Minibinder design against ribosomal protein uL29

The target is uL29, a protein of the large ribosomal subunit, from Candidatus Jorgensenbacteria. The site is a helical stretch and the loop after it, where charged side chains surround a small hydrophobic patch.

Target sequence: MKKNEFKEFKSKPLAELERAIADLEEKGAVLKLDVASGKIKSLKELRAVRKSIAQINTLITQKSAIARQDK

Starting binder, 92 residues: FRRRRRIVRRAAERAIRALRASGLPRSRRARRYLRALRRFARHAPRRIRTRREVARNLRALLEFLELIYRRRRSPPLRRQIREIRRLLRDIA

Modelled complex:
């Protein structure tokens, strides 16, 4: 994920982050079919999608932890 | 070999029919899904050489359909998901 793009995600509410995860999971599923079809170039894009999902999941965890610190 | 290829090809073709029956045929997203499935049905069976590759291809197809099913809980998709799970069980 690009640096500018990641900064924009940091400010987004949890609901928008969860929607972004769902969209990326969908893209990843399509890319897996393309890799099975022999499109080796899709493997690089699949790795990038997996990295973006991990980054957004981290943001979700951080935002959820901050909200729970208020008891 | 040929029978293993046919299993994956038929599963993919049935998945295409199930997706079309689920009410997604006119969206840009649905066209993208159909395009990916058609490409998969055409090319993936030809690449299969082993039982493990059959399972890998069926799992990729299953994951794809399960994600779509979360958005649209259609009976045709549910039936095809069950069929693919059965095929994976029979290979194991």
């Amino acid at each position: 994920m690009k640096k500018n793009e990641f900064k924009e995600f940091k400010s987004k509410p949890l609901a928008e982050l969860e929607r972004a995860i769902a969209d990326l999971e969908e893209k990843g599923a399509v890319l897996k079919l393309d890799v099975a079809s022999g499109k080796i170039k899709s493997l690089k894009e699949l790795r990038a999608v997996r990295k973006s999902i991990a980054q957004i999941n981290t943001l979700i965890t951080q935002k959820s932890a901050i909200a729970r610190q208020d008891k | 070999f040929r029978r293993r290829r046919r299993i994956v090809r038929r599963a993919a073709e049935r998945a295409i029919r199930a997706l079309r029956a689920s009410g997604l045929p006119r969206s840009r997203r649905a066209r993208r899904y159909l395009r990916a499935l058609r490409r998969f049905a055409r090319h993936a069976p030809r690449r299969i050489r082993t039982r493990r590759e059959v399972a890998r291809n069926l799992r990729a197809l299953l994951e794809f359909l399960e994600l779509i099913y979360r958005r649209r809980r259609s009976p045709p998709l549910r039936r095809q998901i069950r069929e693919i799970r059965r095929l994976l069980r029979d290979i194991a």

All structures and outcomes here are predictions from computation, and none has been checked by experiment.

At the start, binder F40 and F64, on helices 2 and 3, cover the patch around target L33. Binder arginines pair with target E25, E26 and D34, and binder E63 with target K32. Each candidate makes its changes to the running best, initially the starting binder, and is compared with it.

Candidate 1. At a first look, A36->S with H43->N seems neutral for predicted binding. Binder A36, on helix 2, only grazes target V30, L33 and D34, whereas serine hydrogen-bonds to D34. Binder N43 rests against target S37 as histidine did. The new bond brings no evident benefit, and neither change is kept.

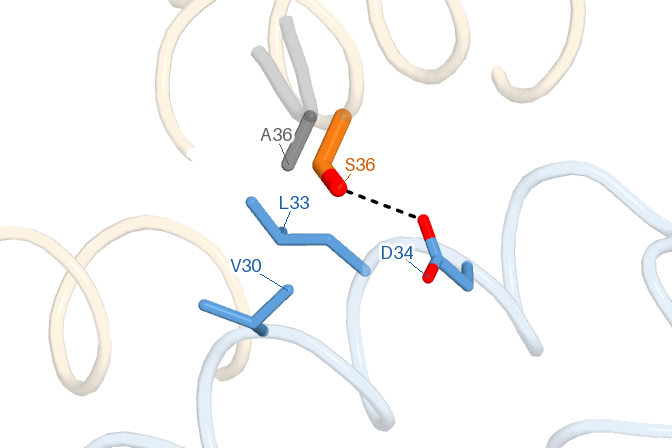
Binder A36->S beside target V30, L33 and D34, with the old side chain gray, the new one orange and target residues blue. Throughout, dashed lines are the polar contacts of just the one model drawn; the text goes by what most predictions agree on, which may be fewer bonds.

Candidate 2. A36->S with R39->E has essentially no effect on predicted binding. The serine again bonds to target D34. Binder R39, on helix 2, pairs with D34 but lies near the positive target K39; glutamate gives up both interactions and makes a backbone hydrogen bond with target S37. Gains and losses may cancel, and the running best stands.

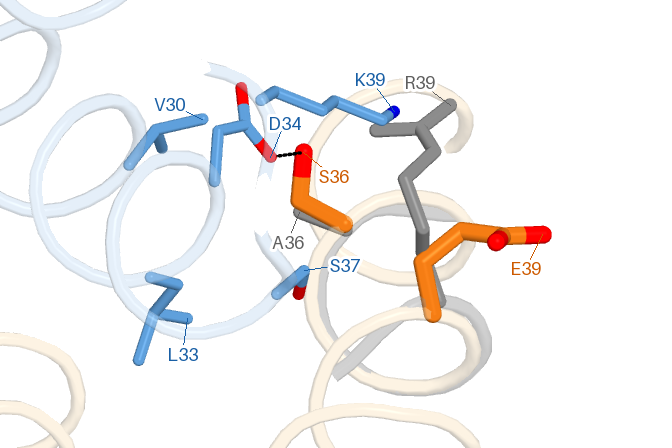
Binder R39->E and A36->S with target V30, L33, D34, S37 and K39.

Candidate 3. Introduced into the binder, P25->T and A60->I improve the computed affinity. Binder position 25 lies in a loop, without lasting target contact either way. On helix 3, binder A60 hardly reaches target L33, while isoleucine fits against both L33 and K32. Fuller hydrophobic coverage is the likelier cause, though neither change is tried alone. This becomes the running best.

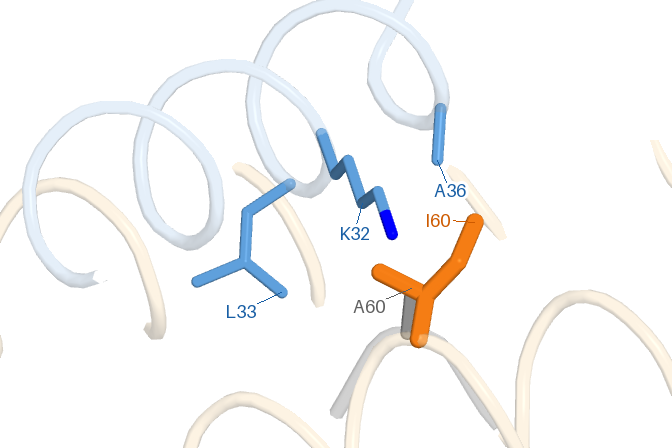
Binder A60->I with target K32, L33 and A36.

Candidate 4. Given F40->M and A44->I, predicted binding drops. Binder F40 spans target L33 and A36; methionine keeps L33 and the backbone bond with target S37 but loses A36. Binder I44 touches that alanine just as A44 did, while nearby binder R47 loses its hold on the target's A36 backbone and G38. The branched side chain may crowd this end of helix 2. Both changes are dropped.

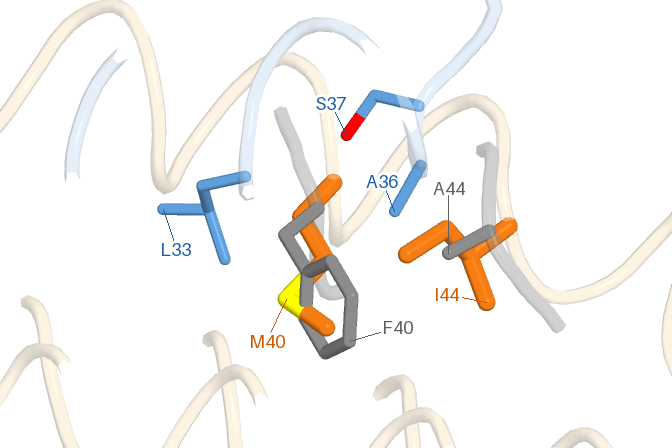
Binder F40->M and A44->I with target L33, A36 and S37.

Candidate 5. On a quick reading, H43->V, E63->W and F64->I seem to hurt predicted binding badly. Binder V43 still meets target S37, and binder I64 still meets target A29 and L33, though with a smaller side chain. Tryptophan at 63 lies across target G28, A29 and K32 but cannot replace glutamate's salt bridge to K32. Losing that pair and the phenyl ring plausibly outweighs the added surface. The set is discarded.

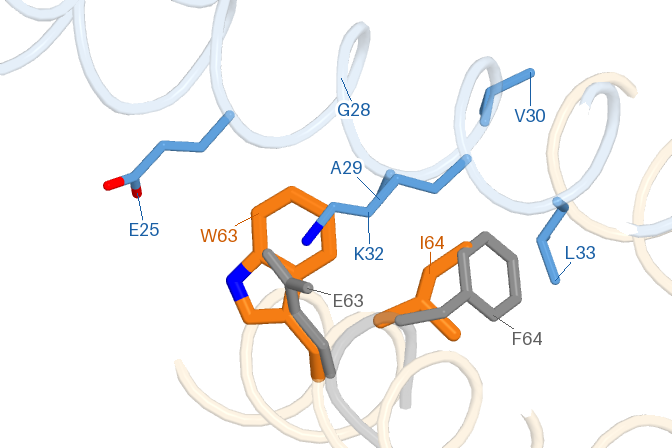
Binder E63->W and F64->I with target G28, A29, K32 and L33 among the surrounding residues.

Candidate 6. Together, A12->G, R39->D and L67->M improve predicted binding. Binder position 12, on helix 1, stays clear of the target. Aspartate at 39 turns repulsion from target K39 into a salt bridge and adds a backbone bond with target S37. It lies near the like-charged target D34, but binder R35 now pairs with that acid. On helix 3, binder M67 leans on target E26, where leucine met E25. Better charge matching may contribute, and all three changes enter the running best.

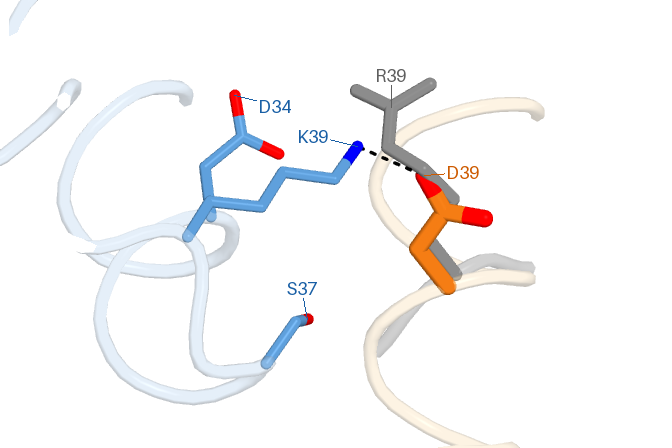
Binder R39->D with target D34, S37 and K39.

Candidate 7. With L61->V and R71->Q introduced, the expected affinity is conserved. Binder position 61 only brushes target L33 with either side chain. Binder R71, on helix 3, forms salt bridges with target D23 and E26, and glutamine holds no stable contact. These pairs at the rim appear dispensable, perhaps because water competes for them. The running best is unchanged.

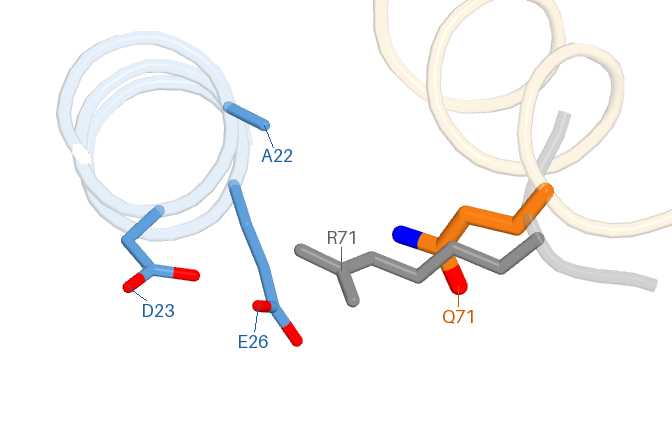
Binder R71->Q with target A22, D23 and E26.

Candidate 8. Modelled binding falls with E63->M and F64->Q. Binder M63 stays against target K32 but loses the salt bridge. Binder F64 covers target A29, V30 and L33; glutamine keeps A29 and L33 and hydrogen-bonds to the V30 backbone. A polar amide probably suits this greasy patch poorly, although the lost charge could matter as much. Neither is kept.

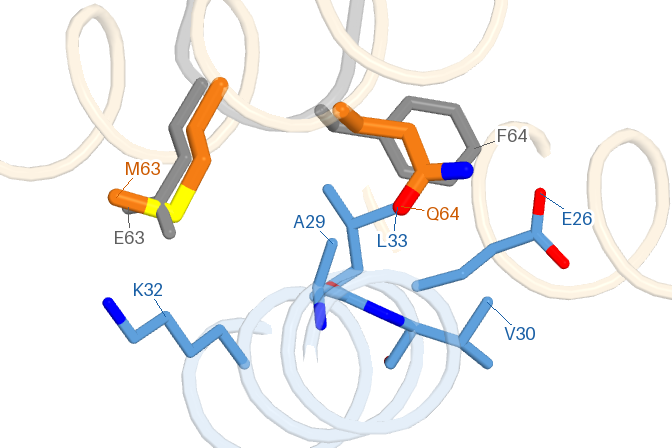
Binder F64->Q and E63->M with target A29, V30, K32 and L33 among the surrounding residues.

Candidate 9. At first glance, R26->K, A36->S and N57->Q seem to harm predicted binding. Binder loop position 26 stays off the target, and position 57 only skims target A36 before and after. Binder S36 retains alanine's contact with target L33 and bonds to target D34, while binder R35 loses its salt bridge to D34. The two may compete for that acid. The running best stands.

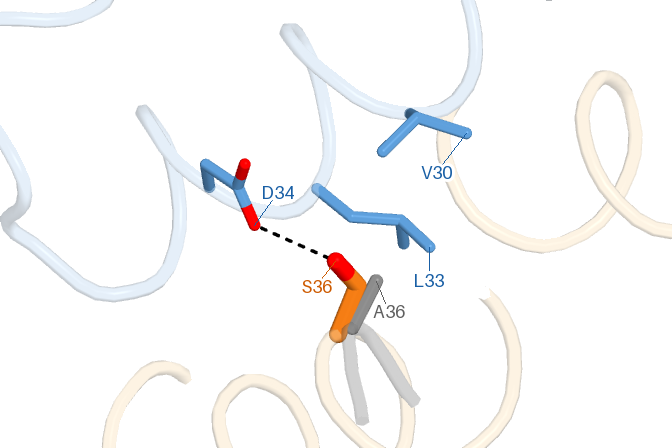
Binder A36->S with target V30, L33 and D34.

Candidate 10. R35->F, F40->L and E63->L weaken predicted binding. Binder R35 and E63 pair with target D34 and K32 respectively, and their hydrophobic replacements find no lasting contact. Binder L40 preserves phenylalanine's contacts, though binder A44 parts from target A36. The lost charge pairs are the most visible cost, and the set is dropped.

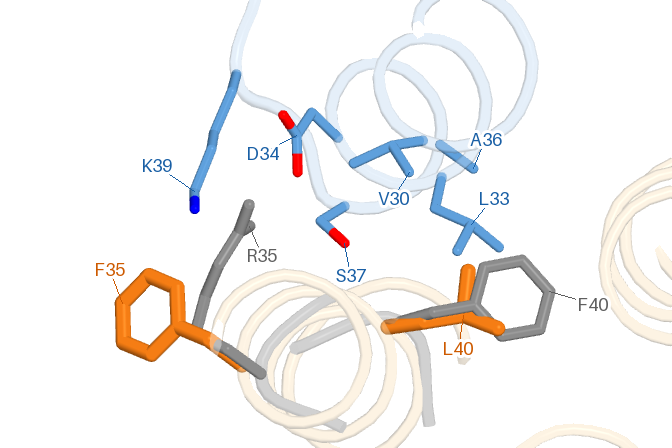
Binder F40->L and R35->F with target V30, L33, D34, A36, S37 and K39.

Candidate 11. Once L24->Y, I68->V and A92->Q are introduced, the computed affinity is improved. Binder positions 24 and 92 are in loops and 68 is on helix 3; none holds a target contact before or after. Elsewhere, binder L37 gains target L33 and binder M67 gains target A29, while binder F64 loses target V30. The effect is presumably indirect, as the contacts do not clearly explain it. This is the new running best.

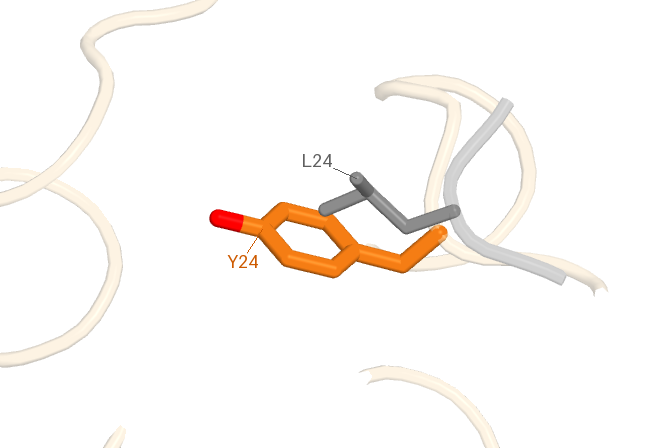
Binder L24->Y, with no target residue near enough to draw.

Candidate 12. Given R32->S, L37->Y and I60->Y, predicted binding drops sharply. Binder S32 loses arginine's salt bridge with target E26. Binder L37 and I60 both press against target L33, but Y37 only grazes it and Y60 touches just target K32. Binder R47 and R71 also lose contacts. The tyrosines may be too bulky to fit around L33, and the changes are discarded.

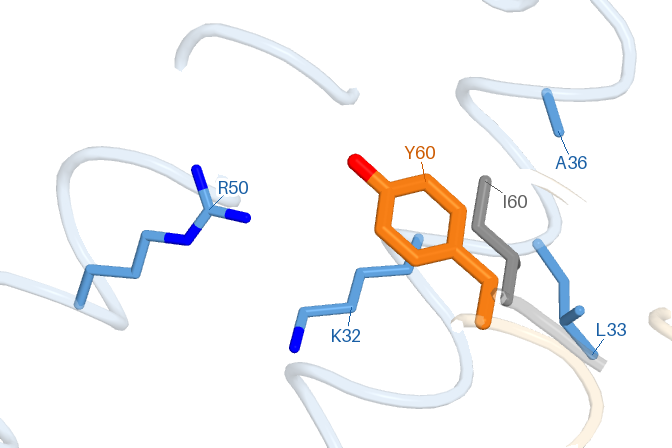
Binder I60->Y with target K32, L33, A36 and R50.

Candidate 13. On a quick pass, A36->S with M67->A seems to hurt modelled binding. Binder S36 trades contact with target L33 for the bond to D34. Binder A67 still touches target E26 but no longer reaches A29. Binder L37 also leaves L33, and binder R29 and R32 lose their salt bridges to E26. Thinner hydrophobic coverage may be responsible. Neither change is kept.

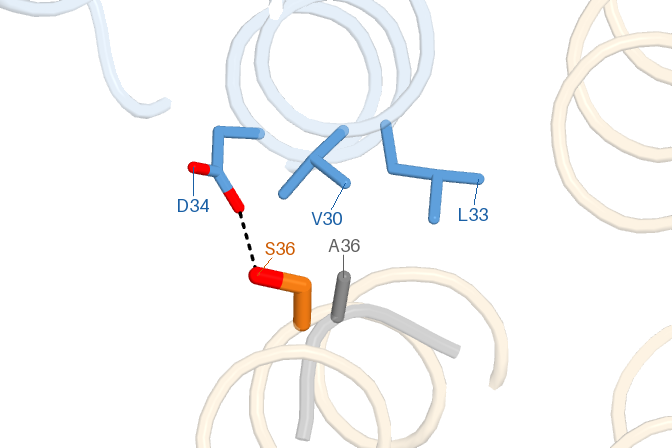
Binder A36->S with target V30, L33 and D34.

Candidate 14. R29->Q with R32->T leaves predicted binding about the same. Both binder arginines, on helix 2, pair with target E26. Glutamine keeps a hydrogen bond to it, while threonine settles against target V30. These salt bridges seem replaceable, which points toward the other losses in candidates 12 and 13. The running best stays.

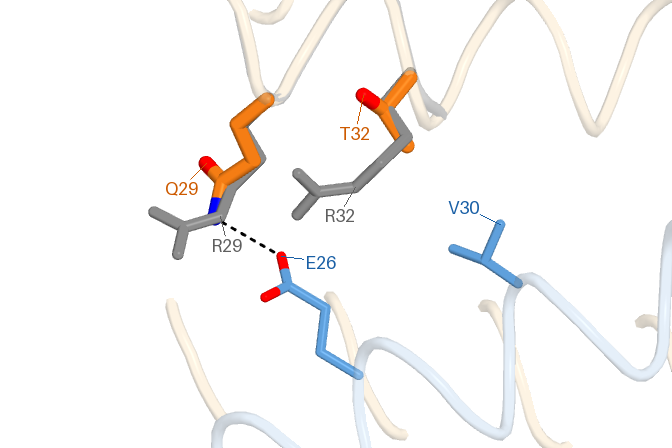
Binder R32->T and R29->Q with target E26 and V30.

Candidate 15. Introduced together, A36->S and S74->A compromise the expected affinity. Binder loop position 74 has no lasting target contact in either form. Binder S36 keeps target L33 and bonds to D34 again, while binder R32 loses target E26 and binder R47 loses the target V35 backbone. The cause is unclear, but the serine's bond again brings no net gain. The pair is dropped.

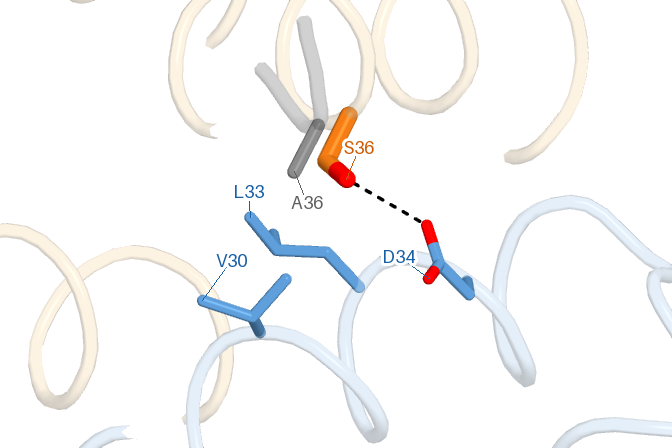
Binder A36->S with target V30, L33 and D34.

Candidate 16. With R29->M, D39->E and M67->A, computed binding declines. Binder M29 loses arginine's contact with target E26, and binder A67 gives up target A29. Binder E39 keeps the backbone bond with target S37 but, as in candidate 2, forms no salt bridge with target K39. The shorter aspartate seems better placed, though any of the three changes could carry the cost. None is kept.

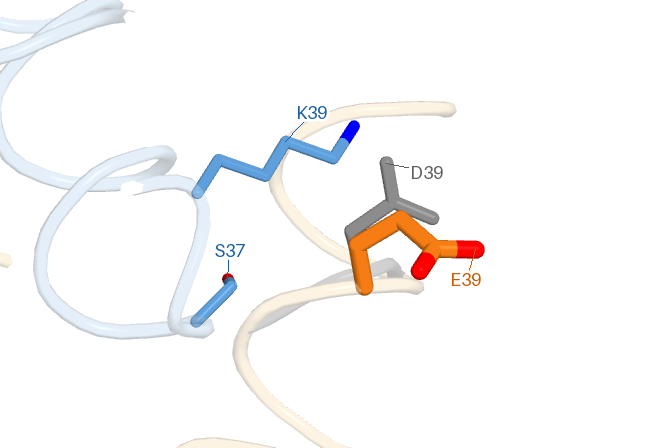
Binder D39->E with target S37 and K39.

The overall best is candidate 11, predicted to bind far better than the start, with a confidently modelled interface. It carries A12->G, L24->Y, P25->T, R39->D, A60->I, L67->M, I68->V and A92->Q.

Final sequence: FRRRRRIVRRAGERAIRALRASGYTRSRRARRYLRALRDFARHAPRRIRTRREVARNLRILLEFLEMVYRRRRSPPLRRQIREIRRLLRDIQ

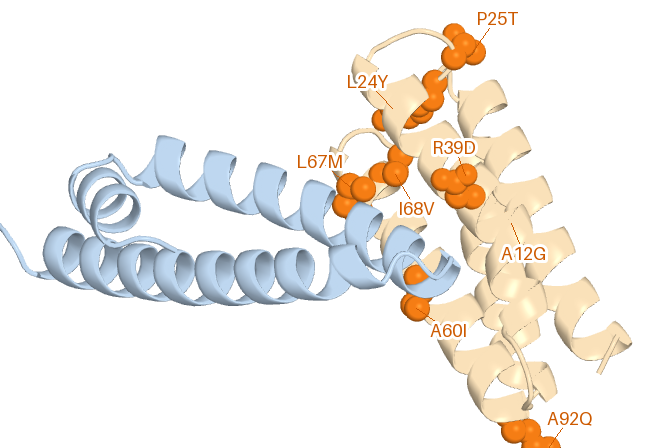
The final complex, with the target pale blue, the binder pale orange and side chains differing from the start as orange spheres.

Every candidate combines changes, so preferences at single positions are inferences. The predictions favor close hydrophobic coverage of target L33, A29 and A36, using phenylalanine at binder 40 and 64, leucine at 37, isoleucine at 60, methionine at 67 and small alanines at 36 and 44. Around this core they favor matched charges: binder E63 for target K32, binder R35 for target D34 and binder D39 for target K39, with binder R47 holding the target backbone at V35 and A36. Binder arginines 29, 32 and 71 appear more tolerant, accepting neutral polar replacements.

The predictions weigh against tyrosines at binder 37 and 60 together, replacing either phenylalanine, swapping E63 for a hydrophobic residue and trimming M67 to alanine. Serine at binder 36 always gains a hydrogen bond, yet no candidate carrying it improves predicted binding.